# Minibinder mutations at the interface with a DUF4274 protein

The target is a DUF4274 domain-containing protein from Sphingomonadales.

Target sequence: MSDRRSAVAETESEQLLNEIGRLLMEDGEYSSEPTLLYAQLDHNMIGESIFKELGNQLLFRWPINQRLPYALLELWEAQDGQNRWSELEYVLRDGKFDVAYFYPDEIDPQEDVTERRERALQRHFGDKPIVYPPLPTEDELQSYGL

Starting binder sequence: MLDIIKLLGVDEEKNIVQFRLVYGGSEYIIILTQDEDGNVTADIKVVDGNDEGVEEILDKLKEAKEKAKKEKKMLVKILEYLAKLLSQ

Backbone model:
């Protein structure tokens, strides 16, 4: 049973990446669709977005399991050295994942997060409209001047 | 505890940015809108928890707005500066 000993040799990062894939499949409605997780990380902060490809549309999804952001933070904290990646593209497709890390010096300071996210979506899924959850009605909102 | 921002959408023609924020253990939907005069409004719904964090969120949003003043895509820049303030 040498395969079990090989699994014990997996790094913490590999274990976390596998866990993230499992968490993305815990959608409840869309467990097997191609998925992009786009995330930005820093100390005690995560910006994250999950998109699932359904036909000619991309569905924005909330994570069901609250473990997901903590797994991401653990992955981010597991980095070696002083230069930490700050953005992640995690693509889940056909039961396999592919991950790309982006470091602060690779990120154009003139480009905003929405532009980077749009390019990530286009790169992985092409030009498709995003379907967001319904907006709150005006009766559910409190308005504040900034 | 983690602060989490989930960007829902941007409507550049209507000058709207929508996102969800987990802050202080509560969860909010926030919609930023800029009118023709440049005034910015935050519409906030408490999705889970309570509204005890709203005053602090508004303070951070006002600070982010000051940093984003006169930038292109001001509403998106407010979101980016908010994220930096949350990471401190």
């Amino acid at each position: 049973m040498s395969d079990r000993r090989s699994a014990v040799a997996e790094t913490e990062s590999e274990q976390l990446l596998n866990e993230i894939g499992r968490l993305l499949m815990e959608d409840g409605e869309y467990s097997s669709e191609p998925t992009l997780l786009y995330a930005q990380l820093d100390h005690n902060m995560i910006g994250e977005s999950i998109f699932k490809e359904l036909g000619n549309q991309l569905l924005f999804r909330w994570p069901i399991n609250q473990r997901l952001p903590y797994a991401l933070l653990e992955l981010w904290e597991a980095q070696d050295g002083q230069n930490r990646w700050s953005e992640l593209e995690y693509v889940l497709r056909d039961g396999k994942f592919d991950v790309a890390y982006f470091y602060p010096d690779e990120i154009d300071p003139q480009e905003d997060v929405t532009e980077r996210r749009e390019r990530a979506l286009q790169r992985h899924f092409g030009d498709k409209p995003i379907v967001y959850p319904p907006l709150p009605t005006e009766d559910e909102l409190q308005s504040y001047g900034l | 505890m983690l602060d989490i921002i989930k960007l829902l959408g941007v409507d550049e023609e209507k000058n709207i940015v929508q996102f969800r924020l987990v802050y202080g253990g509560s969860e909010y939907i926030i919609i930023l809108t800029q009118d023709e005069d440049g005034n910015v409004t935050a519409d906030i719904k408490v999705v889970d928890g309570n509204d005890e964090g709203v005053e602090e969120i508004l303070d951070k949003l006002k600070e982010a707005k000051e940093k984003a003043k006169k930038e292109k895509k001001m509403l998106v820049k407010i979101l980016e500066y908010l994220a930096k303030l949350l990471s401190q």

All structures are modelled, and every statement about binding is a prediction drawn from them rather than a measurement.

## The pairing strands and their surroundings

Round 1 introduces D43S in binder strand 4, where the aspartate rests against target L141 and S143 and hydrogen-bonds to the latter. The mutation is expected to enhance affinity, and the variant becomes the incumbent. Serine keeps the hydrogen bond and the L141 contact, so the benefit may come from removing a negative charge near an acidic stretch of the target.

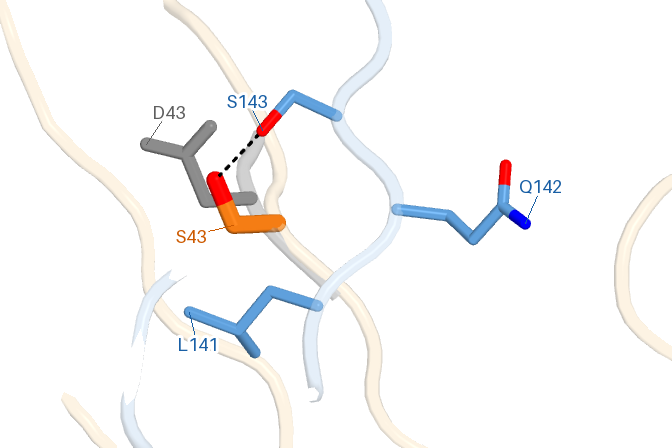
D43S beside target L141, Q142 and S143, with the old side chain in gray, the new one in orange and target residues in blue. Only one of the repeated predictions is pictured each time, with dashes for its possible hydrogen bonds; only those that persist from model to model count as bonds in the text.

Round 2 combines I44M in strand 4 with V76L in helix 2. Binder I44 pairs with the backbone of target Q142 and touches Y144, while binder V76 meets target D112 and T114. The variant is expected to be a weaker binder and is dropped. Both new residues keep these partners, but binder K73 loses a hydrogen bond to target T114, and binder E80 its packing against target V113. Small shifts in fit may be responsible, though this round cannot separate the mutations.

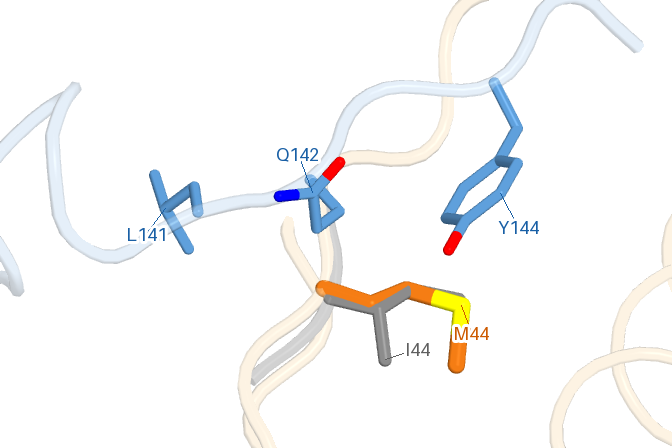
I44M with target L141, Q142 and Y144.

Round 3 tests L8W in strand 1 with I31Y in strand 3. Binder L8 contacts target F60, W62 and P133 and bonds through its backbone to R117; binder I31 lies against target P136 and L141. The calculation strongly disfavors the pair, leaving the incumbent in place. The tryptophan sits instead by target G47, V113 and R117, with backbone bonds to E48 and S49, and the tyrosine adds target L135. Binder D3 loses its backbone pairing with target N44 and I46, suggesting that the added bulk displaces strand 1.

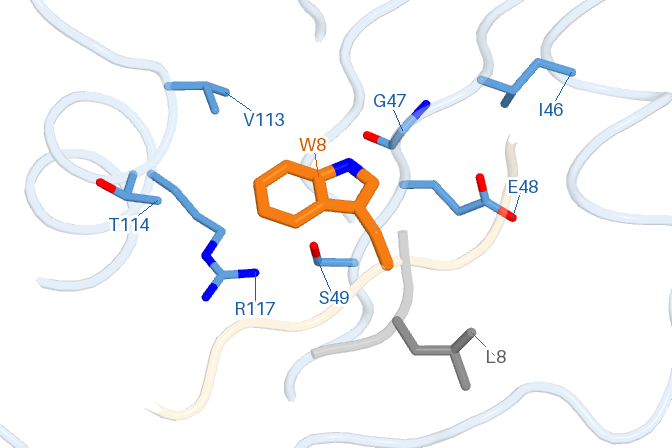
L8W, with the old binder laid onto the new pose, near target G47, E48, S49, V113 and R117.

Round 4 pairs I4L in strand 1 with A42W in strand 4. The isoleucine touches target P69, and the alanine pairs with the backbone of target Y144 while contacting L146. The combination is predicted to be strongly deleterious and is discarded. The variant cannot be placed reliably on the target, so its contacts are unknown. Tryptophan may crowd the target's C-terminal tail, but neither mutation is tested alone.

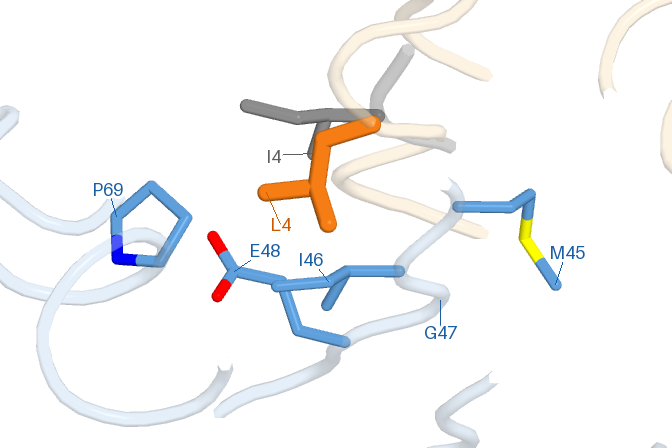
I4L, with the variant laid onto the earlier design's pose, near target I46, E48 and P69.

Round 5 makes G9A in strand 1, where glycine only grazes target R117 and Y132. The change is predicted to be neutral and is not kept. Alanine settles against target Y132, apparently finding room for a methyl group but little reward for it.

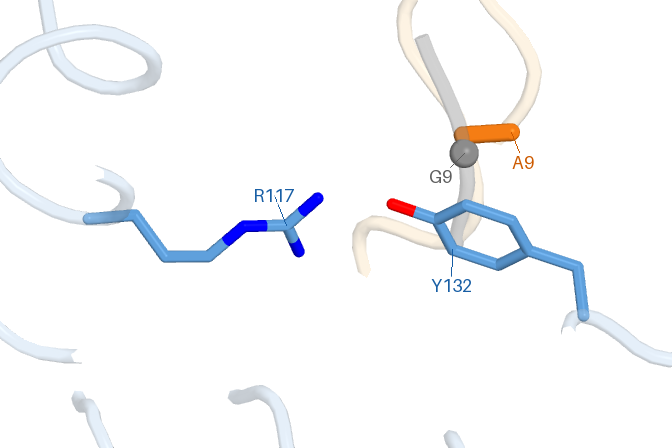
G9A with target R117 and Y132.

Round 6 brings together L7G in strand 1 and L79V in helix 2. Binder L7 leans on target R117 and bonds to it through the backbone, whereas binder L79 has no lasting contact with the target. The calculation favors this variant, which becomes the incumbent. Binder G7 now pairs with the backbone of target E48, and binder L8 gains a backbone bond to target S49 while leaving F60 and W62. Removing the side chain at position 7 plausibly lets the strands pair further. Binder V79 still lacks a steady contact, but an effect through the fold cannot be excluded.

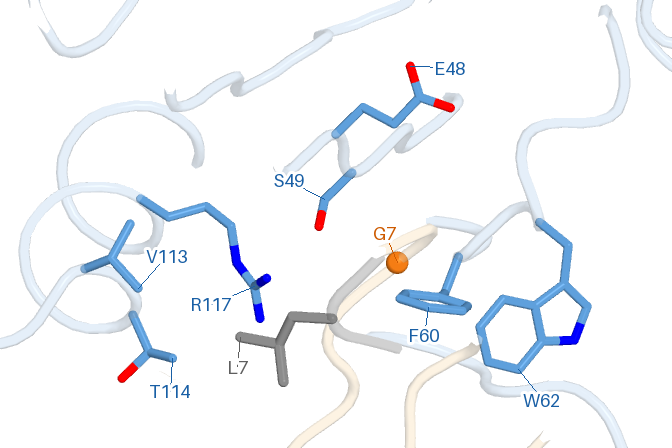
L7G among target E48, S49, F60, W62 and R117.

## Contacts around the binder helices

Round 7 tests V40M in strand 4 with V76R. Binder V40 both touches and pairs backbones with target L146, and binder V76 adjoins target D112 and T114. Affinity is expected to be about the same, and the incumbent stays. Methionine keeps only the backbone pairing. Arginine adds a hydrogen bond to target T114, but binder K73 loses its own bond to that residue and its salt bridge with target D112, so gains and losses may cancel.

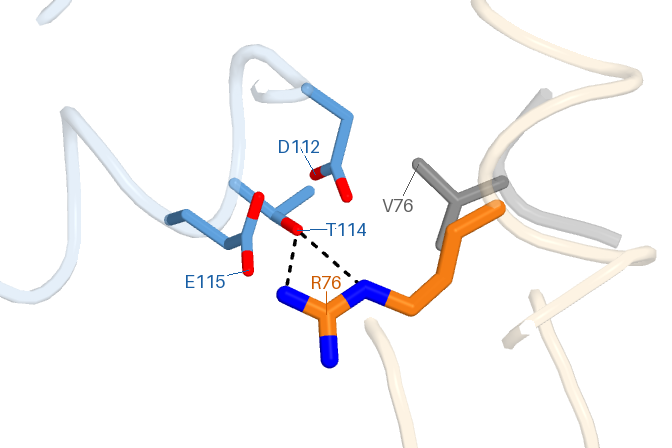
V76R with target D112, T114 and E115.

Round 8 places L61F in helix 1, where leucine contacts the target's terminal residue, L146. The mutation is predicted to be neutral and is set aside. Phenylalanine meets the same residue, suggesting that either hydrophobic side chain covers it adequately.

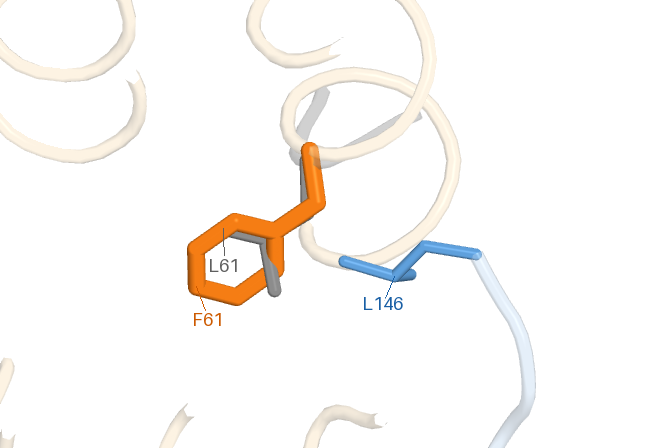
L61F beside target L146.

## Strand 1 and the face toward target W62

Round 9 combines D3V in strand 1 with Q18M in strand 2. The aspartate pairs with the backbone of target N44 and I46, and the glutamine lies against target W62 and L135. The variant is expected to be a stronger binder and takes over as incumbent. Valine preserves the pairing, while methionine adds target Y132 to the glutamine's partners. Valine generally suits a strand, and methionine suits an aromatic, nonpolar patch, so either or both could account for the gain.

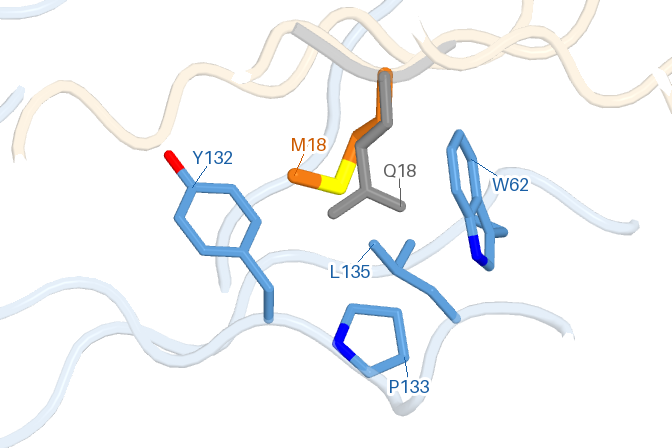
Q18M with target W62, Y132, P133 and L135.

Round 10 makes I5R and G7H in strand 1. The backbone of binder I5 pairs with target I46 and E48, and that of binder G7 with target E48. Together the mutations are expected to reduce affinity, and neither is kept. The pairing survives and arginine bonds to target Q40, but binder L8 loses its bond to target S49 and binder M18 leaves target Y132. The larger side chains may disturb how the strand sits.

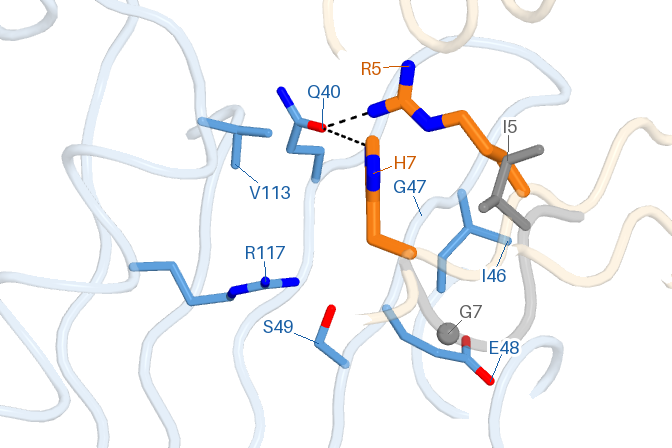
G7H and I5R with target Q40, I46, E48, S49 and R117.

Round 11 reverses a charge in strand 2 with R20D, where arginine lies against target W62. The calculation shows no clear preference, so arginine stays. Aspartate also touches the tryptophan, which suggests that this contact does not depend on a positive charge.

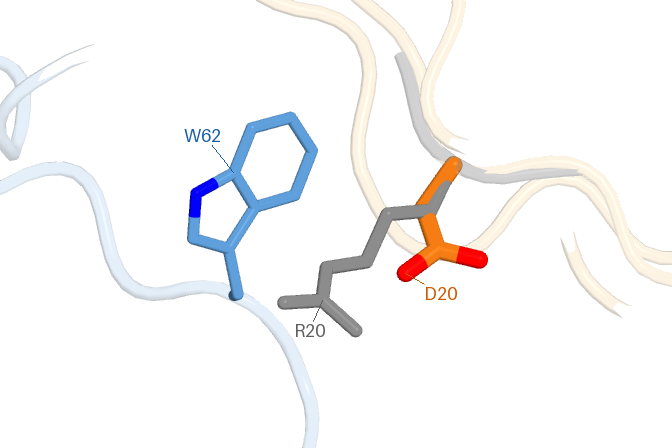
R20D beside target W62.

## Strand 4 and the target's tail

Round 12 tests I44H, replacing a side chain that touches target Y144 while its backbone pairs with target Q142. The mutation is predicted to be neutral and is not adopted. Histidine retains both interactions and also rests against Q142, apparently to little advantage.

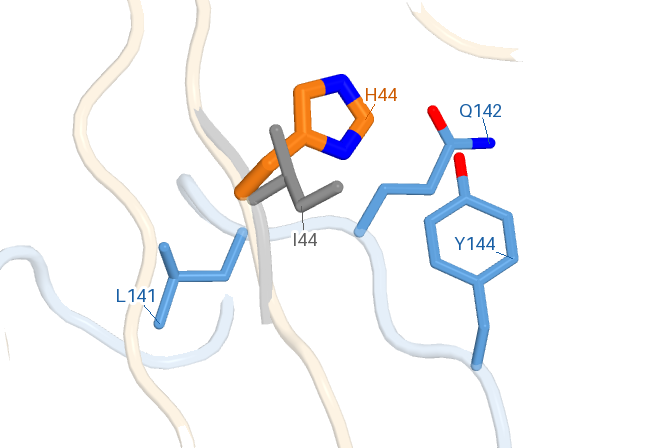
I44H with target L141, Q142 and Y144.

Round 13 tries I44L at the same site beside target Q142 and Y144. Little change in affinity is expected, and isoleucine remains. Leucine gives up the Y144 contact but holds the backbone pairing, so that side-chain contact seems dispensable.

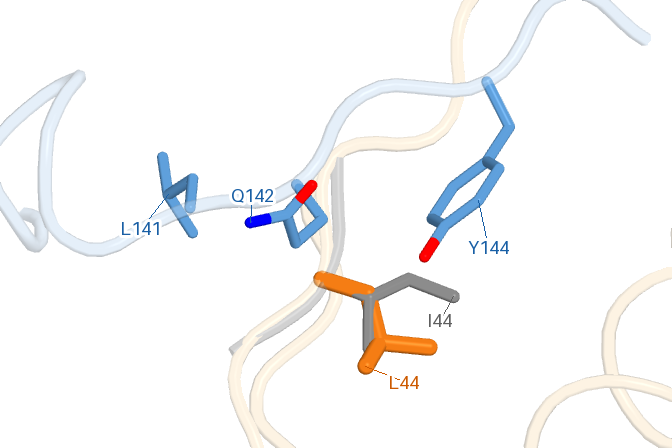
I44L with target L141, Q142 and Y144.

Round 14 introduces S43H, where serine touches target L141 and hydrogen-bonds to S143. The variant is expected to bind about as well as the incumbent, which is retained. Histidine makes the same contacts. This fits the idea that the predicted gain in round 1 comes from losing the charge more than from serine's small size.

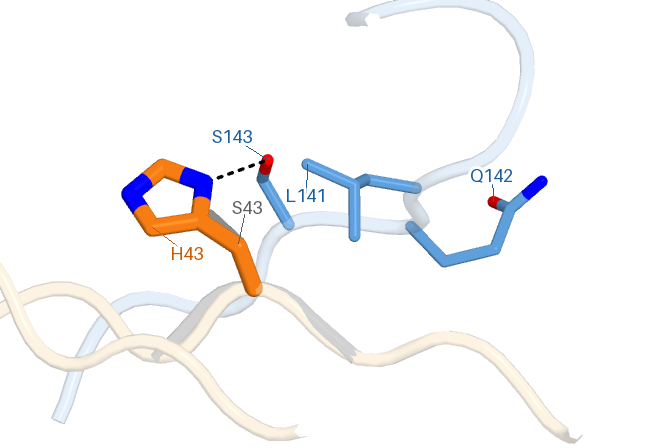
S43H with target L141, Q142 and S143.

## The N-terminal strands and helix 2

Round 15 makes I4K, where isoleucine contacts target I46 and P69. The calculation neither favors nor disfavors it, and the incumbent stands. Lysine keeps P69 and trades I46 for a hydrogen bond to target Y70, perhaps an even exchange. This tolerance makes A42W the likelier cause of the result in round 4, without proving it.

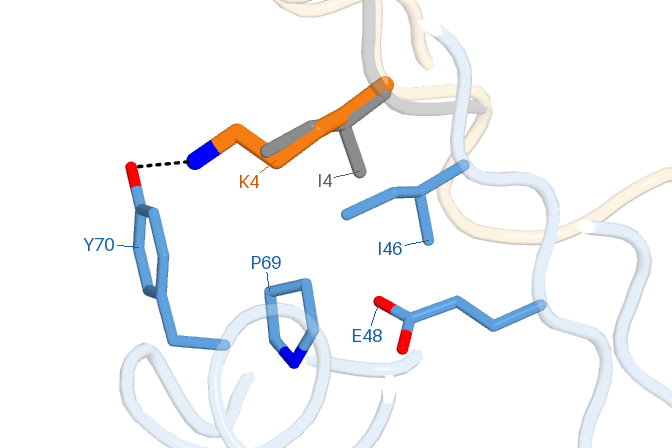
I4K with target I46, E48, P69 and Y70.

Round 16 tests V76L alone, at the contact with target D112 and T114. It is predicted to be neutral and is not carried forward. Leucine keeps only T114, while binder K73 gains salt bridges to target D112 and E115, possibly compensating. The predicted loss in round 2 may therefore stem from I44M or the combination, although the incumbent has since changed.

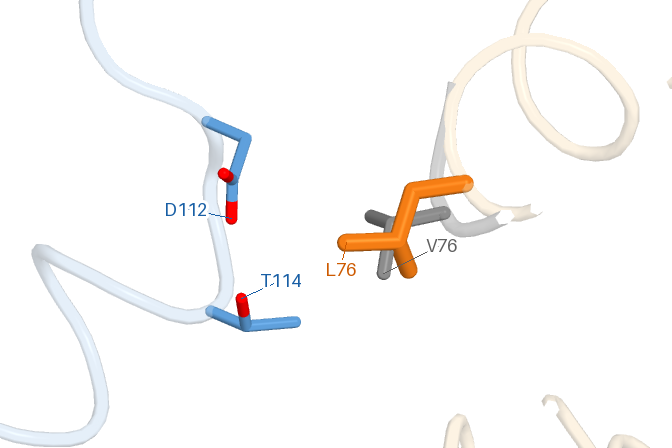
V76L with target D112 and T114.

Round 17 combines V3I with L8Q. Binder V3 pairs with target N44 and I46; binder L8 touches target T114 and bonds through its backbone to S49 and R117. Predicted affinity is essentially unchanged, so neither mutation is kept. Isoleucine adds a contact with target M45 and glutamine loses T114. The backbone bonds at both positions persist and may matter more than these side chains.

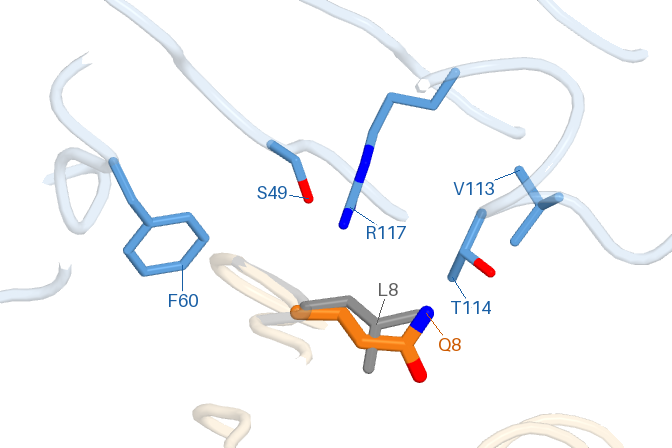
L8Q with target S49, F60, T114 and R117.

Round 18 couples V3I with M18E. The valine pairs with target N44 and I46, and the methionine contacts target W62, Y132 and L135. This pair is predicted to be neutral, and the incumbent remains. Isoleucine again reaches target M45, while glutamate keeps only W62. The effects may offset each other, or methionine may contribute less than D3V in round 9; the contacts do not settle which.

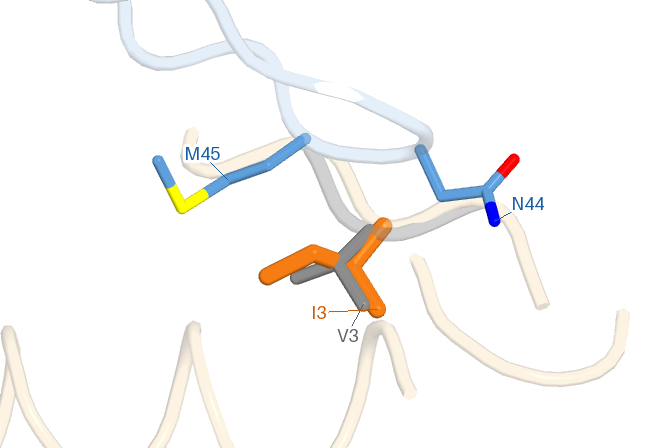
V3I with target N44 and M45.

## The whole interface

The best design is the incumbent from round 9, carrying D3V, L7G, Q18M, D43S and L79V. It is expected to be a much stronger binder than the starting design.

Final binder sequence: MLVIIKGLGVDEEKNIVMFRLVYGGSEYIIILTQDEDGNVTASIKVVDGNDEGVEEILDKLKEAKEKAKKEKKMLVKIVEYLAKLLSQ

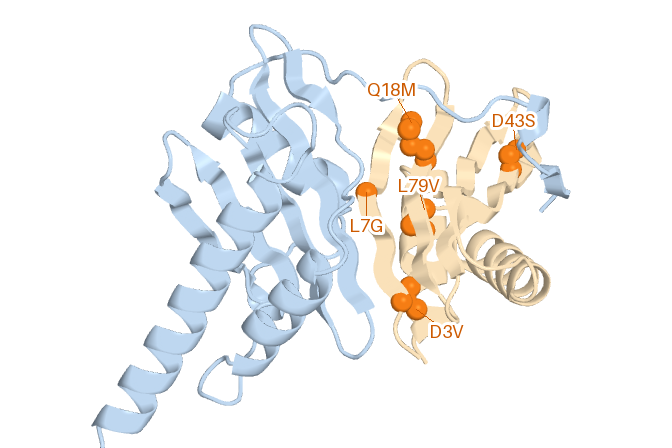
The final complex, with the target in pale blue, the binder in pale orange and side chains that differ from the start as orange spheres.

The predictions favor a binder that pairs its backbone with the target along strands 1 and 4. Binder positions 3, 5, 7 and 8 bond to target N44, I46, E48 and S49, while binder positions 40, 42 and 44 pair with target L146, Y144 and Q142. In strand 1, the favored pattern has a β-branched hydrophobic residue at 3 and glycine at 7, although neither is tested in isolation. Lysine at 4 and glutamine at 8 appear tolerable. In strand 4, the clearest preference is for serine or histidine over aspartate at 43. Position 42 is most safely left small, and 44 accepts isoleucine, leucine or histidine.

Largely nonpolar contacts surround these strands in the model. Binder M18 meets target W62, Y132 and L135, binder I29 and I31 cover target L135, P136 and L141, and binder L58 and L61 support target Y144 and L146. Positions 20, 61 and 76 tolerate the single substitutions tried without predicted gain.

The calculations disfavor combinations that put bulky or long side chains on the pairing strands: L8W with I31Y and A42W with I4L most strongly, followed by I5R with G7H and I44M with V76L. An extra side-chain contact is often not enough to improve predicted binding, and the favored designs keep both strands closely paired with the target.